# A nanobody against a charged and hydrophobic face of a DUF5655 protein

A surface that mixes charged and nonpolar groups asks two things of a binder: to cover the hydrocarbon, and to compensate any polar group that loses its water. The site on this DUF5655 domain-containing protein posed that problem, with basic, acidic and hydrophobic side chains spread across its strands and adjoining loops.

The target sequence was: MQELKSFFSDWDECDAKTVFQTFWRELEAMDGVKLEFKARPGITYSLRGTHPAQQKRELFVMVDVIDDDPEQRWLSVCFYDDMVTDPDEQGDWVPQGLLGEDARCFNVDELDEDFVAYVAARIREAGAAAGKSGS

The starting nanobody (VHH) sequence was: EVQLLESGGGEVQPGGSLRLSCAASGFTGPFYIMSWYRQAPGKQREWVSTISYEGDAYYAESVKGRFTISRDNAKNTLYLQMSSLRAEDTAVYYCAAGRAYSSIGGDGAYWGQGTLVTVKP

All structures and changes in binding were predicted, and none was measured. In each round, a variant was compared with the working design, the best one up to that point. Residues are numbered sequentially along each chain, with no antibody numbering scheme.

## CDR1 and CDR2 at the target's loops

Round 1 combined the binder substitutions Y32E and Y53M. Tyr32 in CDR1 had hydrogen-bonded to target Arg40 and lain against both Arg40 and Ile43, while Tyr53 in CDR2 had touched Ile43. The predicted effect was neutral, and the working design stood.

Glu32 formed a salt bridge with target Arg40 but came close to the like charge of Asp64. Met53 touched target Arg40 and Ile43, and binder Phe27 reached target Asp68. Attraction and repulsion may have cancelled, although the two substitutions could not be judged separately.

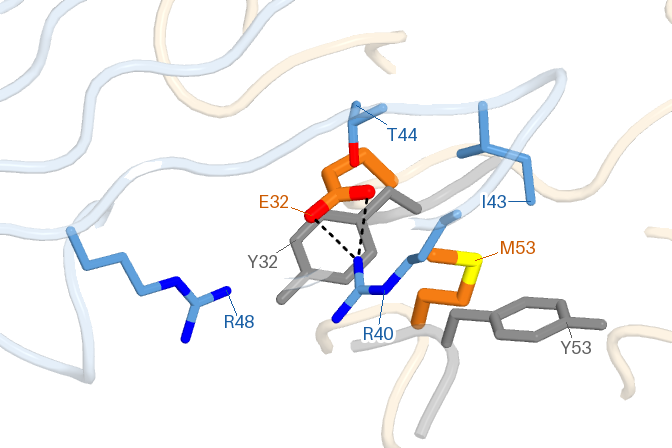
Y32E and Y53M are shown with target Arg40, Ile43, Thr44 and Arg48, with old side chains in gray, new ones in orange and target residues in blue. These views use one predicted model apiece and draw its polar contacts as dashes; the discussion ignores those that don't recur across predictions.

Round 2 made Y58V in CDR2, where the tyrosine had rested on target Leu99 and Gly100. Predicted binding was about the same, and tyrosine stayed. Valine reached both residues too, suggesting that this contact did not require an aromatic ring.

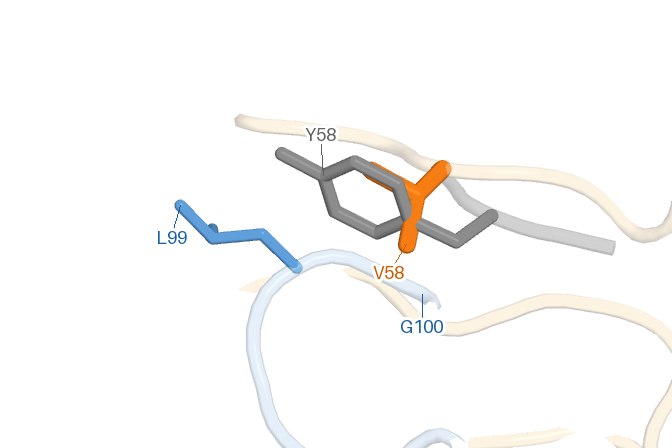
Y58V is shown beside target Leu99 and Gly100.

In round 3, G29S replaced a CDR1 glycine that had no steady contact with the target. The predicted effect was positive, and the substitution was kept. Ser29 hydrogen-bonded to the backbone of target Gly42, so the small polar side chain probably helped tie CDR1 to that loop.

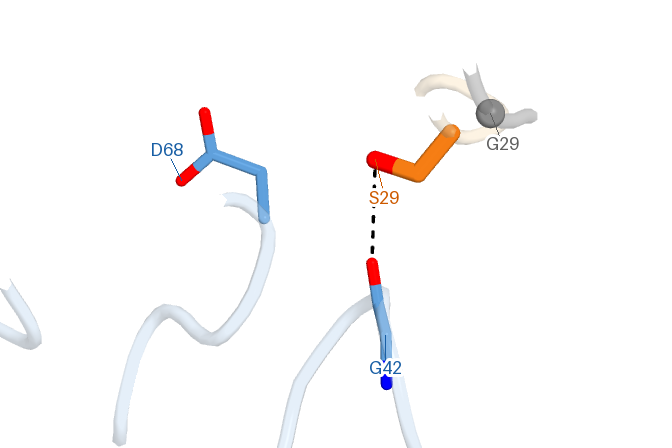
G29S is shown with target Gly42 and Asp68.

Round 4 shortened an acidic side chain in CDR2 through E54D. Glu54 had lain against target Arg40 and formed a salt bridge with it. With a positive predicted effect, this variant became the working design. Asp54 preserved those contacts and added a salt bridge to target Lys38. The charge was unchanged, so the gain probably came from better placement of the carboxylate between the basic side chains.

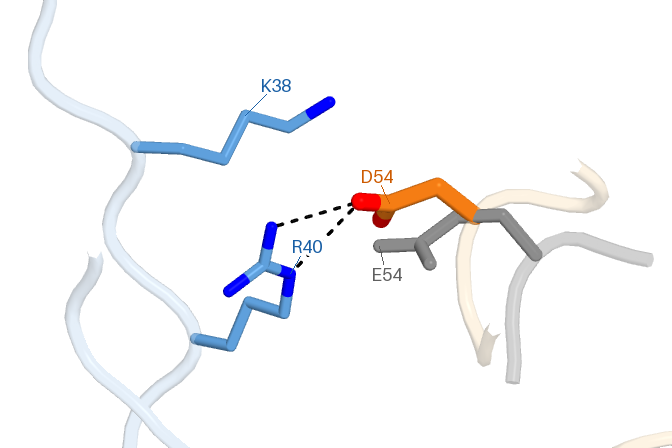
E54D is shown with target Lys38 and Arg40.

## CDR3 against the strands

Round 5 tried S102L in CDR3. Ser102 had hydrogen-bonded to target Ser76 and Asn107 and touched Cys105. The predicted effect was strongly negative, and the variant was set aside. Leucine lost those contacts and only grazed target Val94. Its branched side chain was probably too large to settle where serine had been.

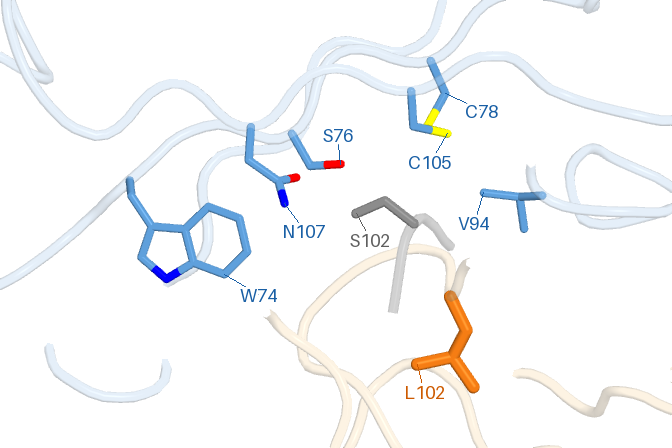
S102L is shown among target Trp74, Ser76, Cys78, Val94, Cys105 and Asn107.

## Around target Ile43

Round 6 paired Y32M with Y53L. Binder Tyr32 had hydrogen-bonded to target Arg40 and contacted Arg40, Ile43 and Thr44, while binder Tyr53 had leaned on Ile43. The pair had a negative predicted effect, so both tyrosines remained. The replacements touched the same residues, but methionine made no hydrogen bond to Arg40. Either that loss or a poorer fit of leucine could have contributed.

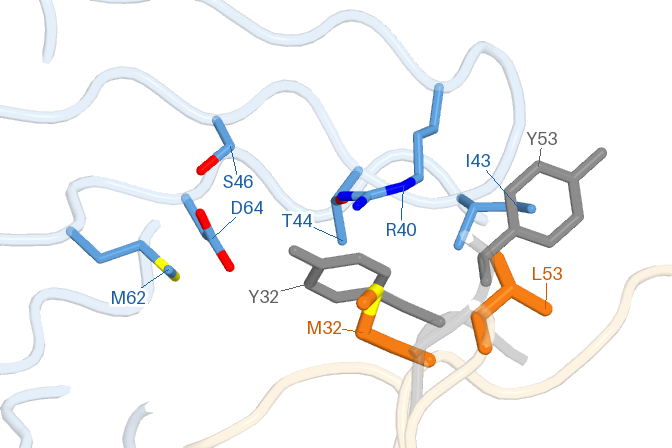
Y32M and Y53L are shown with target Arg40, Ile43, Thr44, Ser46, Met62 and Asp64.

In round 7, Y53G removed the binder ring that had rested on target Ile43. Here the predicted effect was strongly negative, and the working design was unchanged. The variant could not be placed reliably on the target, leaving no contacts to interpret. Loss of nonpolar surface and a more flexible CDR2 were both plausible causes.

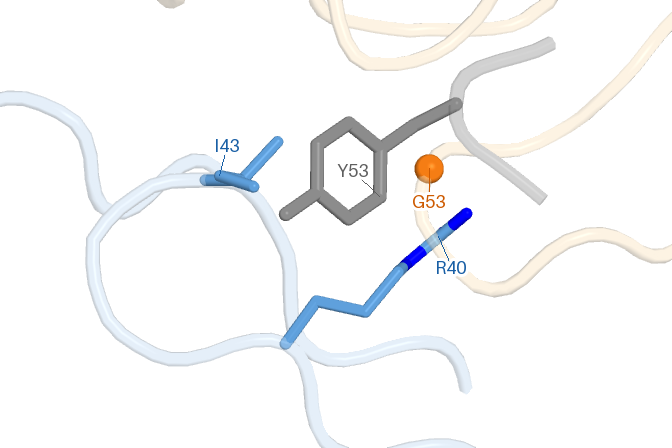
Y53G is shown with target Arg40 and Ile43.

## CDR2 and the basic patch

Round 8 introduced D54W at the binder aspartate that had bridged target Lys38 and Arg40. Its predicted effect was strongly negative, and aspartate was retained. No dependable arrangement of the complex emerged. A bulky, neutral indole cannot form salt bridges, which probably mattered beside these positive charges.

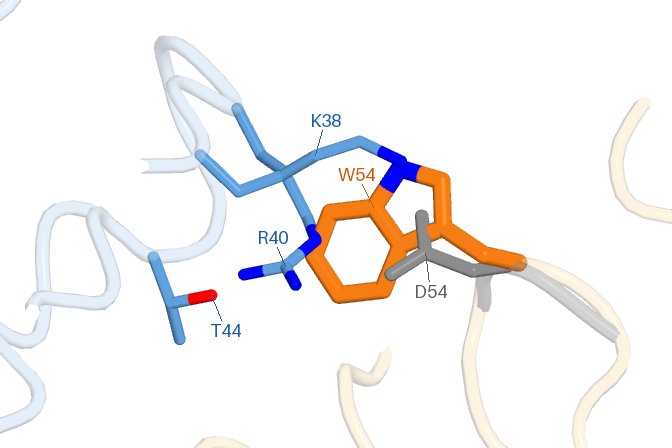
D54W is shown with target Lys38, Arg40 and Thr44, with the variant laid onto the earlier design's pose.

Round 9 made S52E at a CDR2 serine with no lasting target contact. The predicted effect was positive, and Glu52 was carried forward. It formed salt bridges with target Arg40 and Arg48, probably because its length brought a negative charge within their reach.

Other contacts shifted as well. Binder Tyr32 gained hydrogen bonds to target Arg48 and Asp64, and framework Tyr37 gained one to the backbone of target Gln96. Packing was lost between binder Arg99 and target Asp68, and between binder Tyr101 and target Gly97.

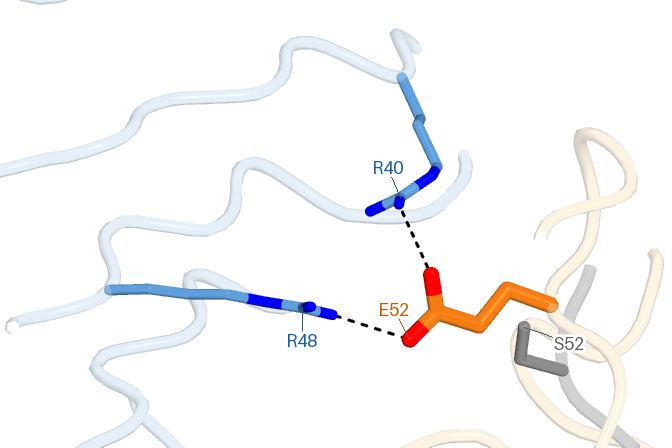
S52E is shown with target Arg40 and Arg48.

## The nonpolar contacts of CDR3 and CDR2

In round 10, I104W enlarged a CDR3 residue that had touched target Gly97. The predicted effect was neutral, so isoleucine stayed. Tryptophan covered target Val94 and Gly97 and hydrogen-bonded to the Gly97 backbone. Binder Tyr58 also reached target Glu58, while framework Trp47 lost its packing against target Gln96. The gains and the loss may have offset each other.

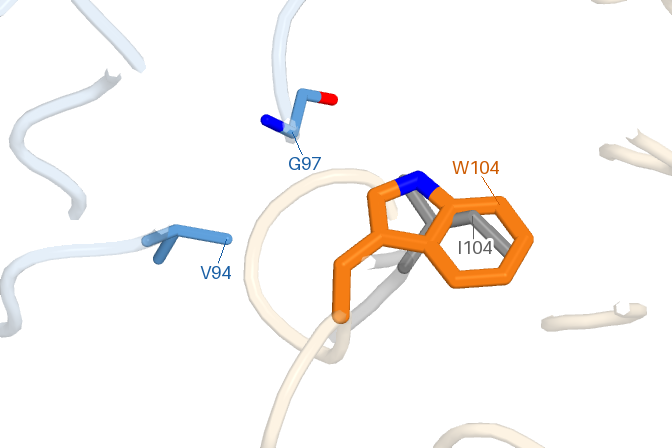
I104W is shown with target Val94 and Gly97.

Round 11 tested Y53L alone, again replacing the binder tyrosine beside target Ile43. A negative predicted effect left the working design as it was. Leucine touched target Arg40 as well as Ile43, and binder Tyr32 gained packing against target Asp64, so the contacts did not explain the decline. The flat aromatic ring may simply have fitted better than a branched chain.

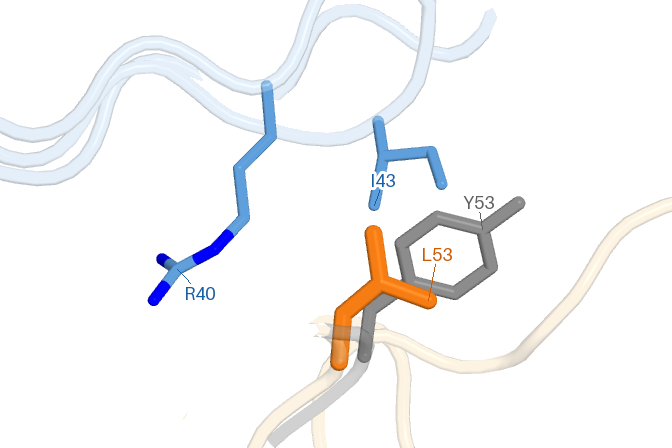
Y53L is shown with target Arg40 and Ile43.

Round 12 removed neighboring hydroxyl groups from CDR3 with Y101F and S102A. Tyr101 had lain against target Met62, Leu98 and Leu99. Ser102 had touched target Cys105 and hydrogen-bonded to Ser76 and Asn107, with a backbone hydrogen bond to Ser76 as well. Together they had a positive predicted effect, and both were adopted.

Phe101 kept the ring's contacts, added target Leu59 and made a backbone hydrogen bond to target Asp64. Ala102 settled against target Cys78 and Leu98. The less polar loop apparently sat better on this hydrophobic surface, though this round could not apportion the credit.

Elsewhere, binder Ser29 regained its hydrogen bond to target Gly42, binder Tyr58 touched target Glu58, and binder Arg99 made a backbone hydrogen bond to target Thr44. Binder Tyr32 lost its contact with target Ile43 and its hydrogen bonds to Arg48 and Asp64.

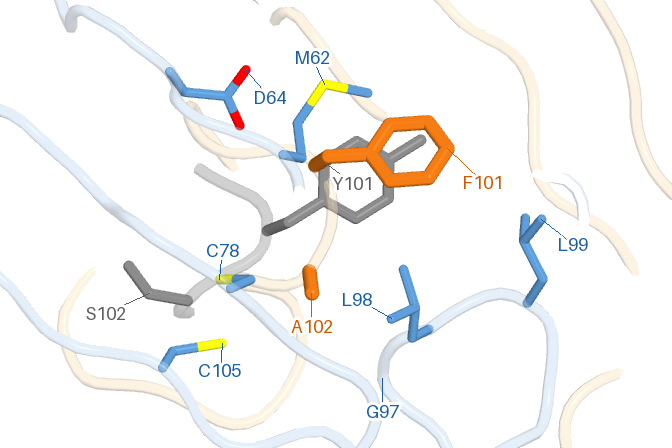
Y101F and S102A are shown with target Met62, Asp64, Cys78, Gly97, Leu98, Leu99 and Cys105.

## The target loop bearing Arg40 and Ile43

Round 13 combined P30A in CDR1 with Y53M in CDR2, where both original residues had rested on target Ile43. The predicted effect was strongly negative, and neither was kept. Ala30 scarcely reached Ile43, while Met53 touched target Arg40 and Ile43. Binder Ser29 lost its hydrogen bond to target Gly42, and binder Tyr32 gained one to target Arg48.

Because Y53M had been part of a neutral pair in round 1, suspicion fell on the loss of proline, whose rigid ring may have held CDR1 in place. Neither substitution was tested alone, however.

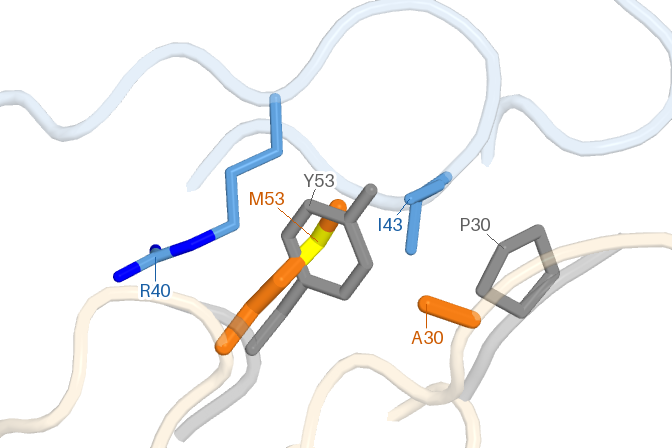
P30A and Y53M are shown with target Arg40 and Ile43.

Round 14 repeated D54W, now with binder Glu52 present and Asp54 still paired with target Lys38 and Arg40. Once more the predicted effect was strongly negative, and aspartate stayed. Tryptophan lay against Arg40, but the salt bridges at this position were gone. Binder Ser29 and Tyr58 lost their respective contacts with target Gly42 and Glu58, although binder Tyr32 gained a hydrogen bond to target Arg48. A nearby acid apparently could not make up for the substitution.

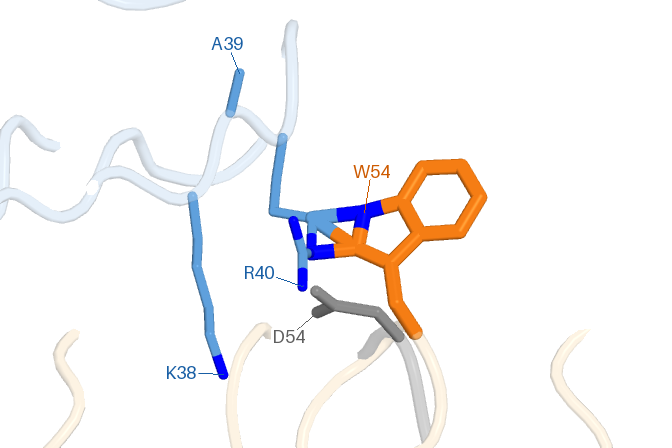
D54W is shown with target Lys38, Ala39 and Arg40.

## CDR3 beside the target's cysteines

In round 15, A102S restored serine while retaining binder Phe101. Ala102 had touched target Cys78 and Leu98. The predicted effect of the reversal was strongly negative, so alanine remained.

Serine recovered its hydrogen bonds to target Ser76 and Asn107 and its contact with Cys105. Binder Tyr32, Trp47 and Ala100 gained packing against target Ile43, Gln96 and Ile66, respectively. However, the backbone hydrogen bonds from binder Arg45, Arg99 and Phe101 to target Gln96, Thr44 and Asp64 were lost. Satisfying the hydroxyl may have drawn CDR3 into a poorer position. This comparison showed that alanine mattered beside Phe101, while leaving the separate value of Y101F unknown.

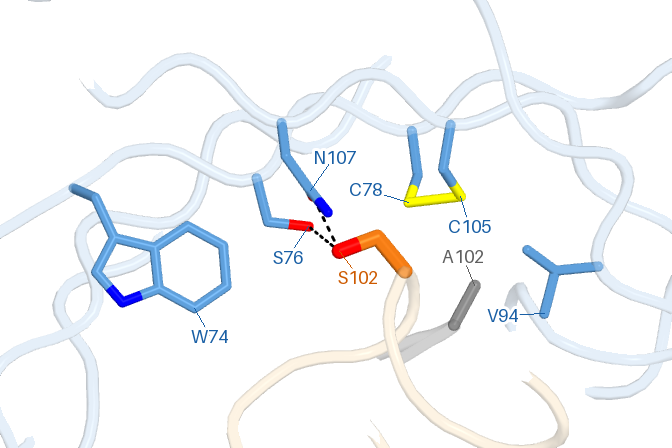
A102S is shown with target Trp74, Ser76, Cys78, Val94, Cys105 and Asn107, with the old binder laid onto the new pose.

## The interface as a whole

The best design was that of round 12, which carried G29S, S52E, E54D, Y101F and S102A. Its predicted binding was far better than that of the start.

Its sequence was: EVQLLESGGGEVQPGGSLRLSCAASGFTSPFYIMSWYRQAPGKQREWVSTIEYDGDAYYAESVKGRFTISRDNAKNTLYLQMSSLRAEDTAVYYCAAGRAFASIGGDGAYWGQGTLVTVKP

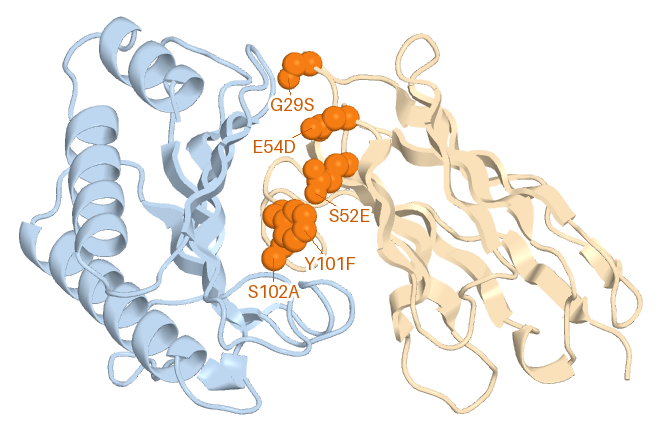
The final complex is shown with the target in pale blue, the binder in pale orange and the side chains that differ from the start as orange spheres.

The predictions favored an acidic CDR2 facing target Lys38, Arg40 and Arg48, with glutamate at binder position 52 and the shorter aspartate at 54. At the target's Gly42 and Ile43, they favored serine at binder position 29, tyrosine at 53 and, less certainly, proline at 30. In CDR3 they preferred phenylalanine at 101 together with a small, nonpolar alanine at 102, covering the hydrophobic surface around target Met62, Cys78 and Leu98. Framework Tyr37, Arg45 and Trp47 hydrogen-bonded to target Gln96 in the model but were never varied.

The changes to avoid, by the same predictions, were a bulky neutral residue at binder position 54, leucine or glycine at 53, and leucine or a return to serine at 102. A smaller side chain at 58 or a larger one at 104 was tolerated but offered no predicted advantage.